Student: The target is the division/cell wall cluster transcriptional repressor MraZ, from Alphaproteobacteria.

Target sequence: MSEAFQGYSGQAFSLRSEKGRFTLPPAFRNAVKASTEDRRLCLTKHEKWDCLVGFGTKRVEDFEAILDREEESAYKFGRDFDRDTRAIQLNSFETMPFDDSGRFIMPEFLRDIGEIEDALFFQGGGRFFTVWNPARLYEMGPEMAMPKAACRALEKDAREKGKKK

Starting minibinder: SEEEFRLRDFSLYGRKEMGIFEYYYGEYVADNEEYRREFAPYFGALRAAFDAADYAAYRRAFLAISDFIFRVIIERDN

Folding the sequences together gives this model.
């Protein structure tokens, strides 16, 4: 089967293992593999929400075009646009390796800014995905009704399997 | 140009990734002399390739040190 990149979609859940290790669930692991060079996972803080944003290195190739479009829009509406500050924001992501099983280690400062505890909920967003502490997702409003419902079901399933009985 | 784009990407990722591997060193390697000895040539190869602006060598070194780090993590779990 071709592993051509078709965007990040769907939902998944992963429990933290020891020493800050997490796992990209199969669907997201495959999507990142199809959109990254050399098993690189990119993670950064979401600009508005209390979550992280994930993507493969292919998205970084879009950043100059994004900056061009934002600058053009600001000019058309008579607004100032600080391209250098915006470029810093876009390039504030961290890159980390993951293995064939999807394991990766989230650095402490990313866990802190993402308010990450013992679990990750993954929500596809097209050209990126979001990564949530479930507790922070549950505090979101009704605009996140479907992600919240999926997270509750997936969390229940994951924690029951982790107990083995 | 494509070459200029690749050189910008290489510089960006290399700086971030050397920092990440230094973090992994502190978490998984620093407290074990055998792991410290194994880590040194992997990280040395990565840094040397970065300093030389040799992207092909950097890619090989990146994958090698990544495989080493995940081997250490698996061994510590057992």
């Amino acid at each position: 089967m071709s592993e051509a990149f078709q965007g990040y979609s769907g939902q998944a859940f992963s429990l933290r293992s020891e020493k800050g290790r997490f796992t990209l669930p199969p669907a997201f692991r495959n999507a990142v593999k199809a959109s990254t060079e050399d098993r690189r996972l990119c993670l950064t803080k979401h600009e508005k929400w209390d979550c992280l944003v994930g993507f493969g290195t292919k998205r970084v190739e879009d950043f100059e075009a994004i900056l061009d479009r934002e600058e053009e829009s600001a000019y058309k509406f008579g607004r100032d646009f600080d391209r250098d500050t915006r470029a810093i924001q876009l390039n504030s992501f961290e890159t980390m390796p993951f293995d064939d099983s999807g394991r990766f280690i989230m650095p402490e400062f990313l866990r802190d800014i993402g308010e990450i505890e013992d679990a990750l909920f993954f929500q596809g967003g097209g050209r990126f995905f979001t990564v949530w502490n479930p507790a922070r997702l549950y505090e979101m409003g009704p605009e996140m009704a479907m992600p919240k419902a999926a997270c509750r079901a997936l969390e229940k399933d994951a924690r029951e399997k982790g107990k083995k009985k | 140009s494509e070459e200029e784009f690749r050189l910008r990407d290489f510089s960006l990722y290399g700086r971030k990734e050397m920092g990440i591997f230094e973090y992994y060193y502190g978490e998984y390697v620093a407290d074990n002399e055998e792991y410290r000895r194994e880590f040194a040539p992997y990280f040395g190869a990565l840094r040397a390739a970065f300093d030389a602006a040799d992207y092909a060598a950097y890619r090989r070194a990146f994958l090698a040190i990544s495989d080493f780090i995940f081997r250490v993590i698996i061994e510590r779990d057992n």

Tutor: All structures and binding outcomes here are computational predictions, not measurements.

Student: The binder's I20, in helix 1, grazes the target's E94, T95, M96 and P107. With I20N, is binding tightened or loosened?

Tutor: Loosened, the prediction suggests, and no reliable pose emerges. Polar asparagine probably suits the greasy M96 and P107 poorly.

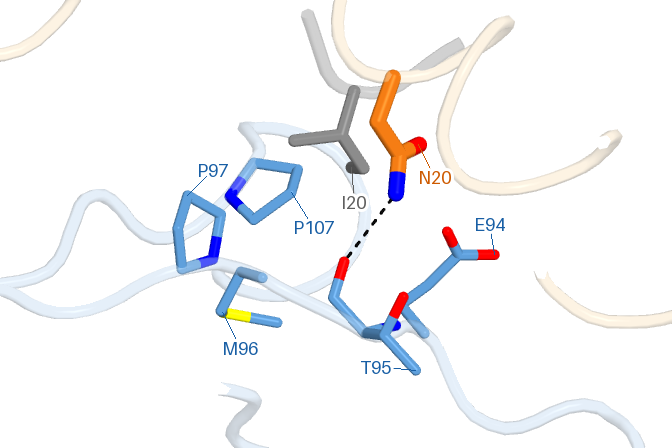
I20N near target E94, T95, M96, P97 and P107, with the old side chain gray, the new orange and target residues blue. The close-ups each come from a single predicted structure, whose polar contacts are dashed; some don't hold up in repeat predictions, and the text doesn't count them.

Student: Y55, in helix 3, hydrogen-bonds to target E37. Is Y55R a downgrade from the running best?

Tutor: No, essentially a lateral move in predicted binding. Arginine finds no lasting partner, so the hydrogen bond seems dispensable. The starting design stays.

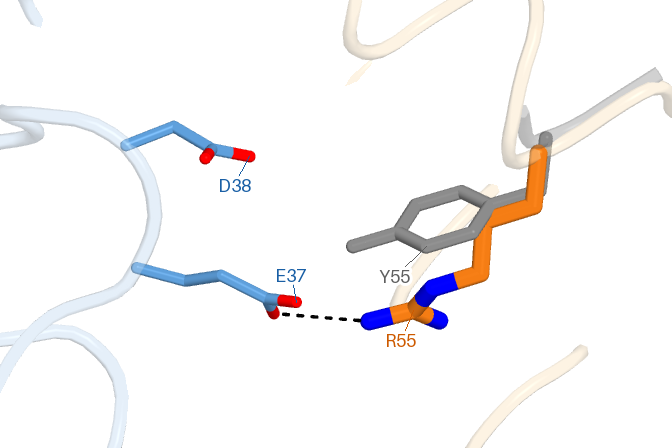
Y55R beside target E37 and D38.

Student: F21, in helix 1, rests against target P97. Is F21Y predicted to strengthen or weaken binding?

Tutor: To weaken it, leaving the binder's placement uncertain. The added hydroxyl may lack room or a hydrogen-bonding partner.

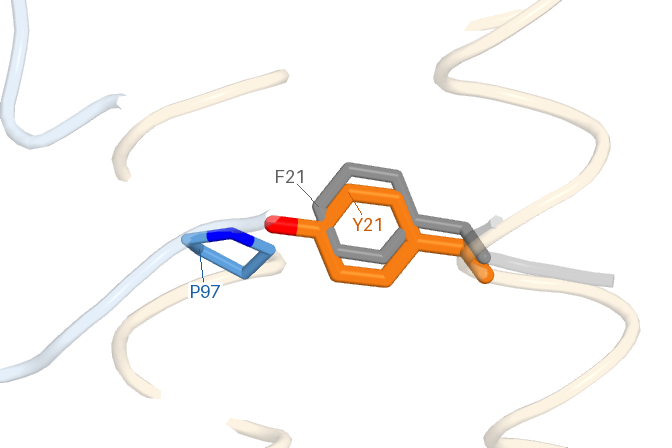
F21Y beside target P97.

Student: F5, also in helix 1, lies against target E61. Does F5S+F21A raise, lower or preserve binding?

Tutor: Preserves it, as modelled, and neither mutation is kept. Neither small residue holds a contact. Binder Y24 also loses its hydrogen bond to target I105, and binder F62 leaves target D38 and R40. Still, both replaced rings appear expendable.

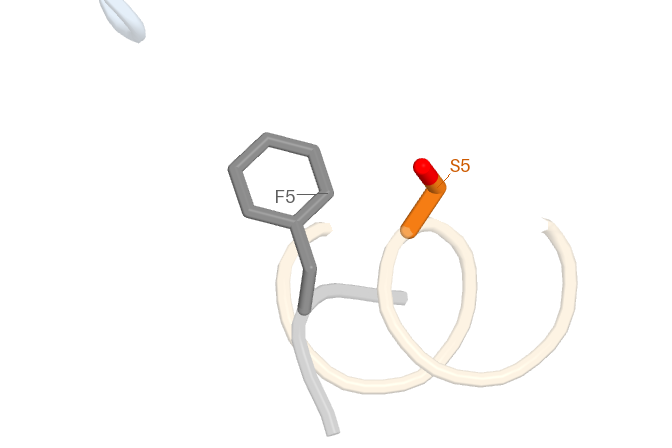
F5S, with the old binder laid onto the new pose and no target residue close enough to draw.

Student: K16, in helix 1, hydrogen-bonds to the backbone of target N91 and F93 and leans on F93. True or false: K16F binds less well than the running best.

Tutor: True, it is predicted to bind less well, with no convincing pose. A likely reason is that phenylalanine's ring cannot donate those hydrogen bonds.

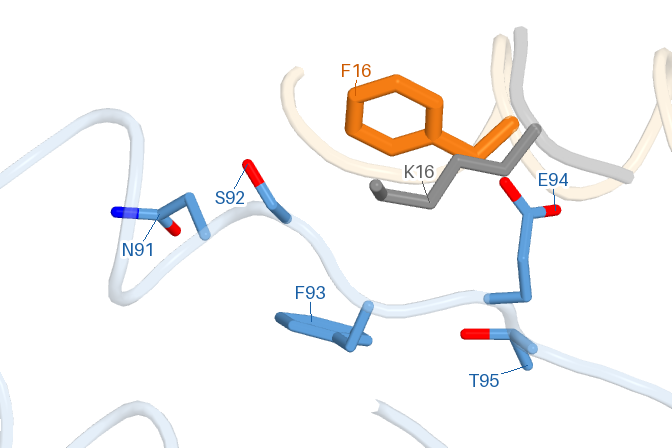
K16F beside target N91 through T95.

Student: I73, in helix 3, presses against target R21 and I105. Does binding get worse or better with I73A?

Tutor: Better, by prediction, so I73A is carried forward. Alanine only brushes those residues, and binder F70 loses contact with target R103. Reduced contact doesn't explain a gain, though crowding may be relieved.

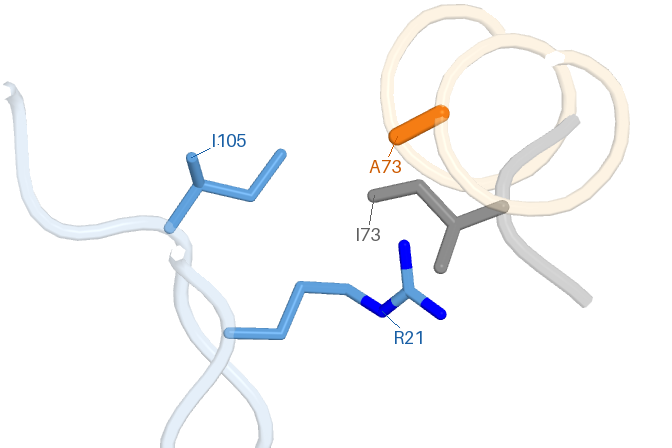
I73A beside target R21 and I105.

Student: In helix 3, Y58 skims target R40, and I74 skims target R21 and R103. Does Y58E+I74W tighten or loosen binding?

Tutor: Loosens it greatly in the model, which cannot place the binder reliably. Tryptophan may be too bulky, or losing tyrosine may unsettle the fold; the two effects can't be separated.

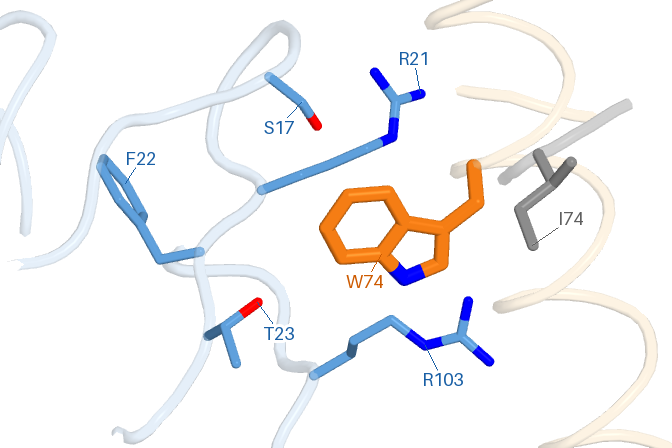
I74W among target S17, R21, F22, T23 and R103.

Student: Back to K16 and its hydrogen bonds to the target backbone: should K16V count as a downgrade?

Tutor: Yes, a large predicted downgrade, without a dependable pose. Valine, like phenylalanine, lacks a side-chain donor, which again suggests those bonds matter.

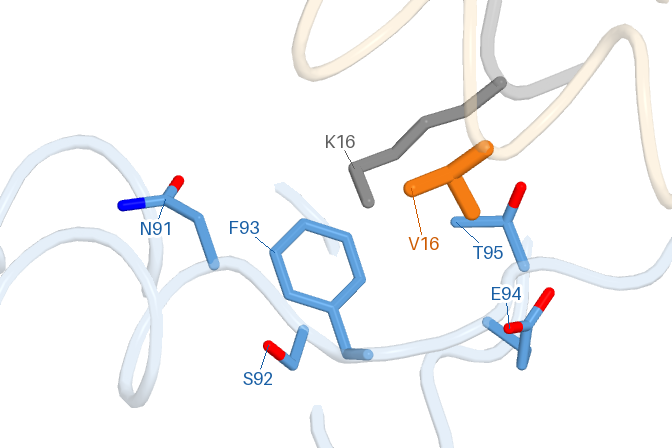
K16V beside target N91 through T95.

Student: E2 and E3, at the start of helix 1, have no persistent target contact. Is E2R+E3L expected to strengthen or weaken binding?

Tutor: To weaken it sharply. The pose is uncertain, and contacts don't explain the loss. Acidic residues often stabilize a helix's N-terminus, so helix stability or overall charge could be involved.

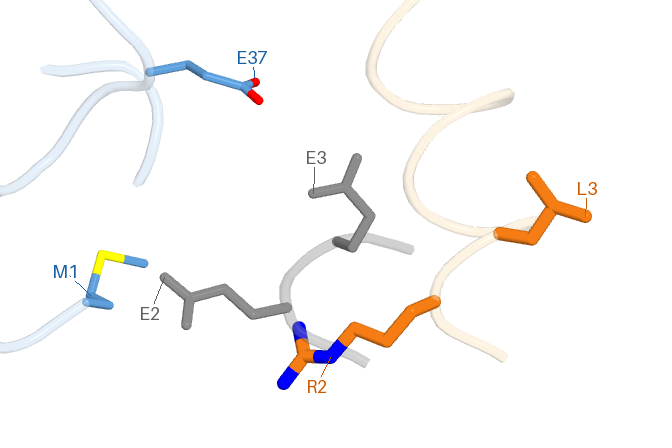
E2R+E3L laid onto the earlier design's pose, with target M1 and E37.

Student: Y13, in helix 1, sits against target F93. Does Y13I raise, lower or preserve binding?

Tutor: It raises predicted binding and joins I73A in the running best. Isoleucine contacts both T57 and F93 on the target, so a compact hydrophobic side chain may fit better there.

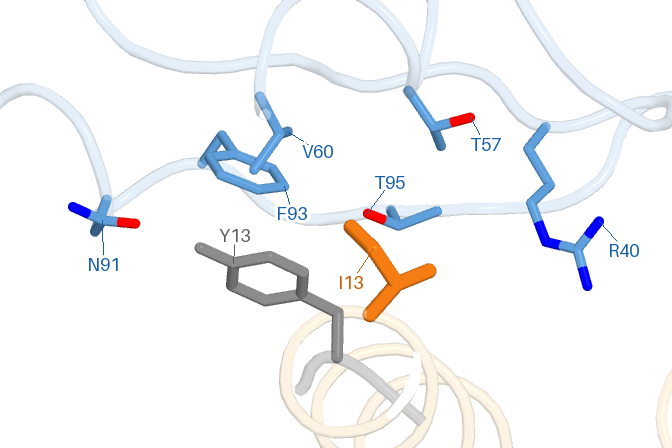
Y13I among target T57, V60, F93 and T95.

Student: I20 now rests on target P107. True or false: I20L falls short of the running best.

Tutor: True, computed binding is weaker. Leucine shifts to target M96, binder I13 picks up target T95, and binder Y24 loses target P97. Since asparagine also loses here, isoleucine's shape probably matters alongside its greasiness.

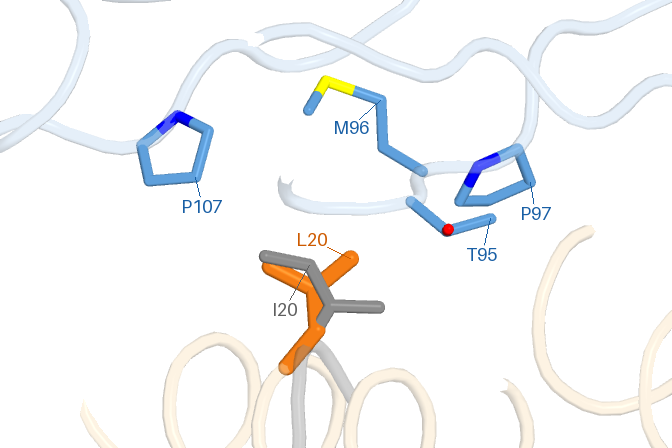
I20L among target T95, M96, P97 and P107.

Student: D9, in helix 1, sits near the target's like-charged E61, while I74 just reaches target R21. Does binding get worse or better with D9I+I74D?

Tutor: Far better, the prediction says, and both are kept. I9 nestles against target V60 and E61, while D74 forms salt bridges with target R21 and R103. Removing repulsion and pairing charges could each help, but neither mutation is tested alone.

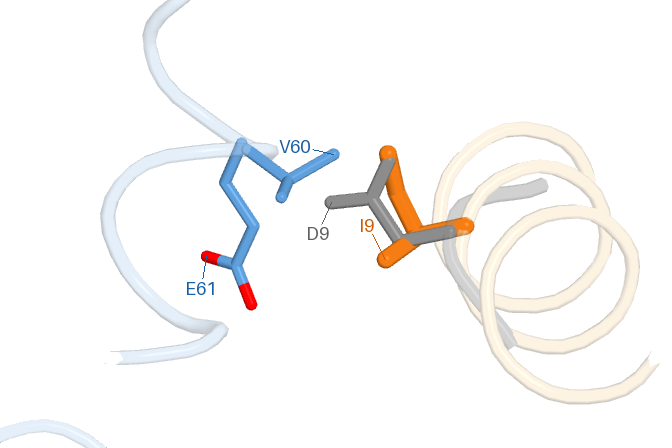
D9I beside target V60 and E61.

Student: E17, in helix 1, lies against target R40 and T95 and salt-bridges R40. With E17Q, is binding tightened or loosened?

Tutor: Greatly loosened, as modelled. Glutamine keeps the packing but loses the bridge, and binder D74 loses its bridge to target R103. With size nearly unchanged, the missing charge is the likely cause.

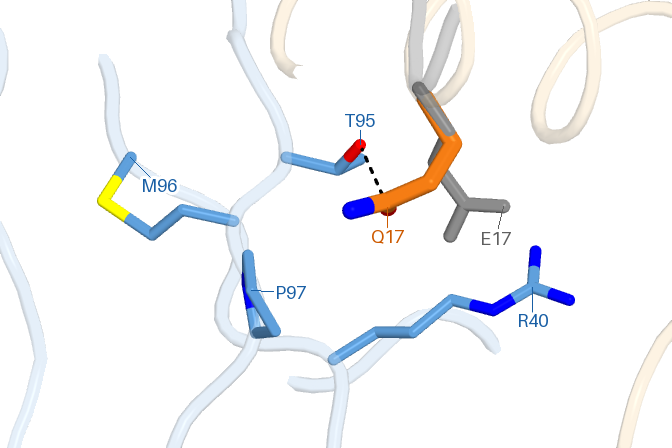
E17Q among target R40, T95, M96 and P97.

Student: F21 still touches target P97. Is F21V a downgrade?

Tutor: No, the predictions put it about level, and F21 stays. Valine makes no stable contact. This position apparently tolerates shrinking better than an added hydroxyl.

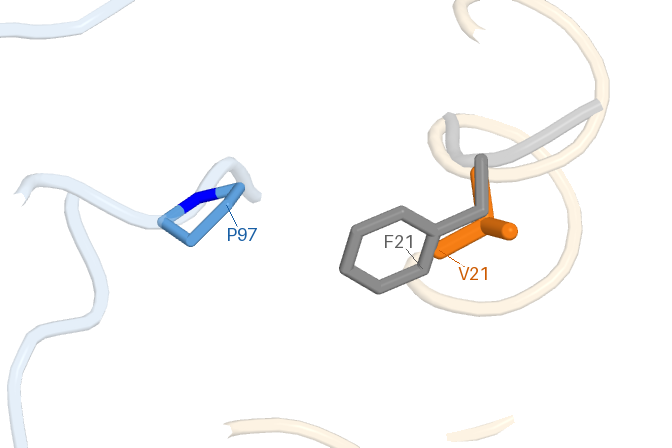
F21V beside target P97.

Student: Y28, in helix 1, meets target I105, and F62, in helix 3, lies against target R40 and P97. Is Y28K+F62Q predicted to strengthen or weaken binding?

Tutor: To weaken it severely. K28 holds no contact, Q62 only brushes its partners, and binder D67 and D74 lose their bridges to target R39 and R103, respectively. One or both rings probably help seat the binder.

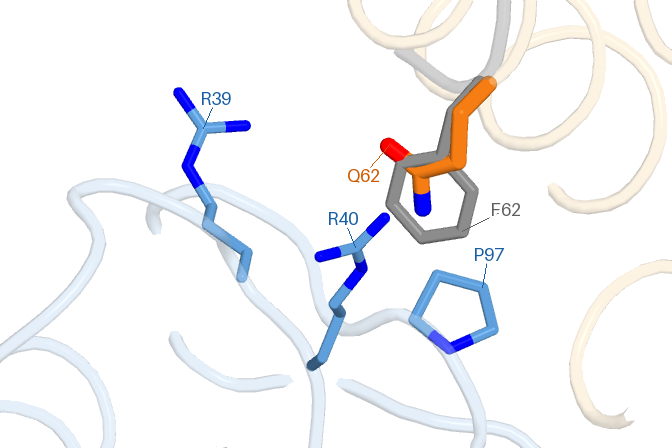
F62Q among target R39, R40 and P97.

Student: E17 has its bridge to target R40, and A73 touches target R21. Does E17L+A73E raise, lower or preserve binding?

Tutor: It lowers predicted binding. L17 still contacts target R40 and T95 but cannot pair charges. E73 touches target I105 and bridges to R21, while binder D77 loses its own R21 bridge. The new bridge may merely replace that one, leaving the loss at position 17 uncompensated.

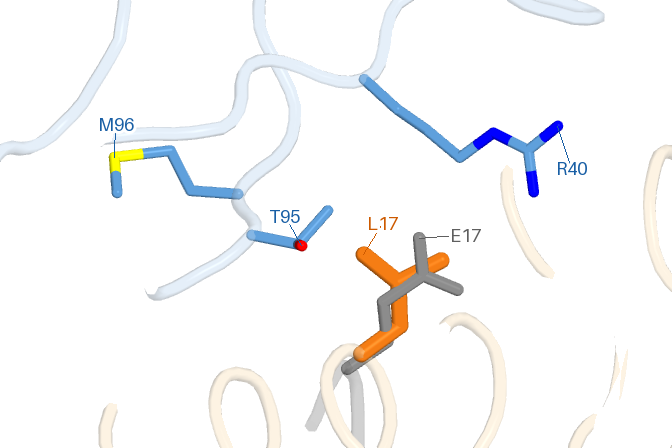
E17L among target R40, T95 and M96.

Student: L12, in helix 1, grazes target V60 and N91, and K16 bonds to the target backbone at N91 and F93. True or false: L12A+K16R binds less well than the running best.

Tutor: True, far less well by prediction. A12 loses touch, yet R16 keeps lysine's contacts, so contacts hardly explain so large a drop. Leucine might support the fold, or arginine might fit awkwardly.

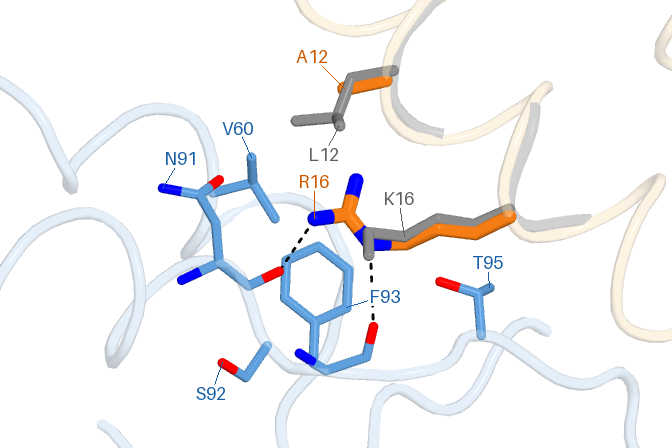
L12A+K16R among target V60, N91, S92, F93 and T95.

Student: Which design is best overall?

Tutor: The one carrying D9I+Y13I+I73A+I74D, predicted to bind far better than the start, with a confidently modelled interface.

Its sequence: SEEEFRLRIFSLIGRKEMGIFEYYYGEYVADNEEYRREFAPYFGALRAAFDAADYAAYRRAFLAISDFIFRVADERDN

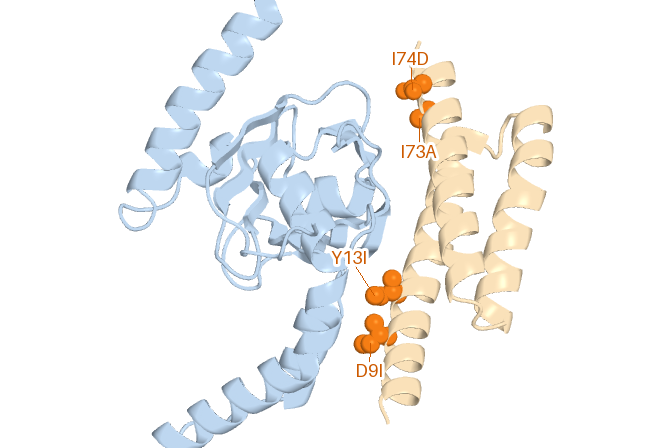
The final complex, with the target pale blue, the binder pale orange and side chains that differ from the start as orange spheres.

Student: What does this target want from a binder?

Tutor: On helix 1, the predictions favor isoleucine at 9, 13 and 20, against the target's V60, T57 and M96/P107, respectively. They favor lysine at 16 for bonding to the target backbone, and glutamate at 17 opposite target R40.

On helix 3, they favor a small residue at 73 and, together with I9, aspartate at 74 facing target R21 and R103. Binder aromatics Y24, Y28, F62 and F70 cover the target's P97 and I105 patch, although Y24 and F70 are never varied. Binder positions 5, 21 and 55 seem to contribute little.

The predictions argue against hydrophobic residues at 16, neutral ones at 17, asparagine or leucine at 20, and tyrosine at 21. They also disfavor the pairs E2R+E3L, L12A+K16R, Y28K+F62Q and Y58E+I74W, without showing which member of each is responsible.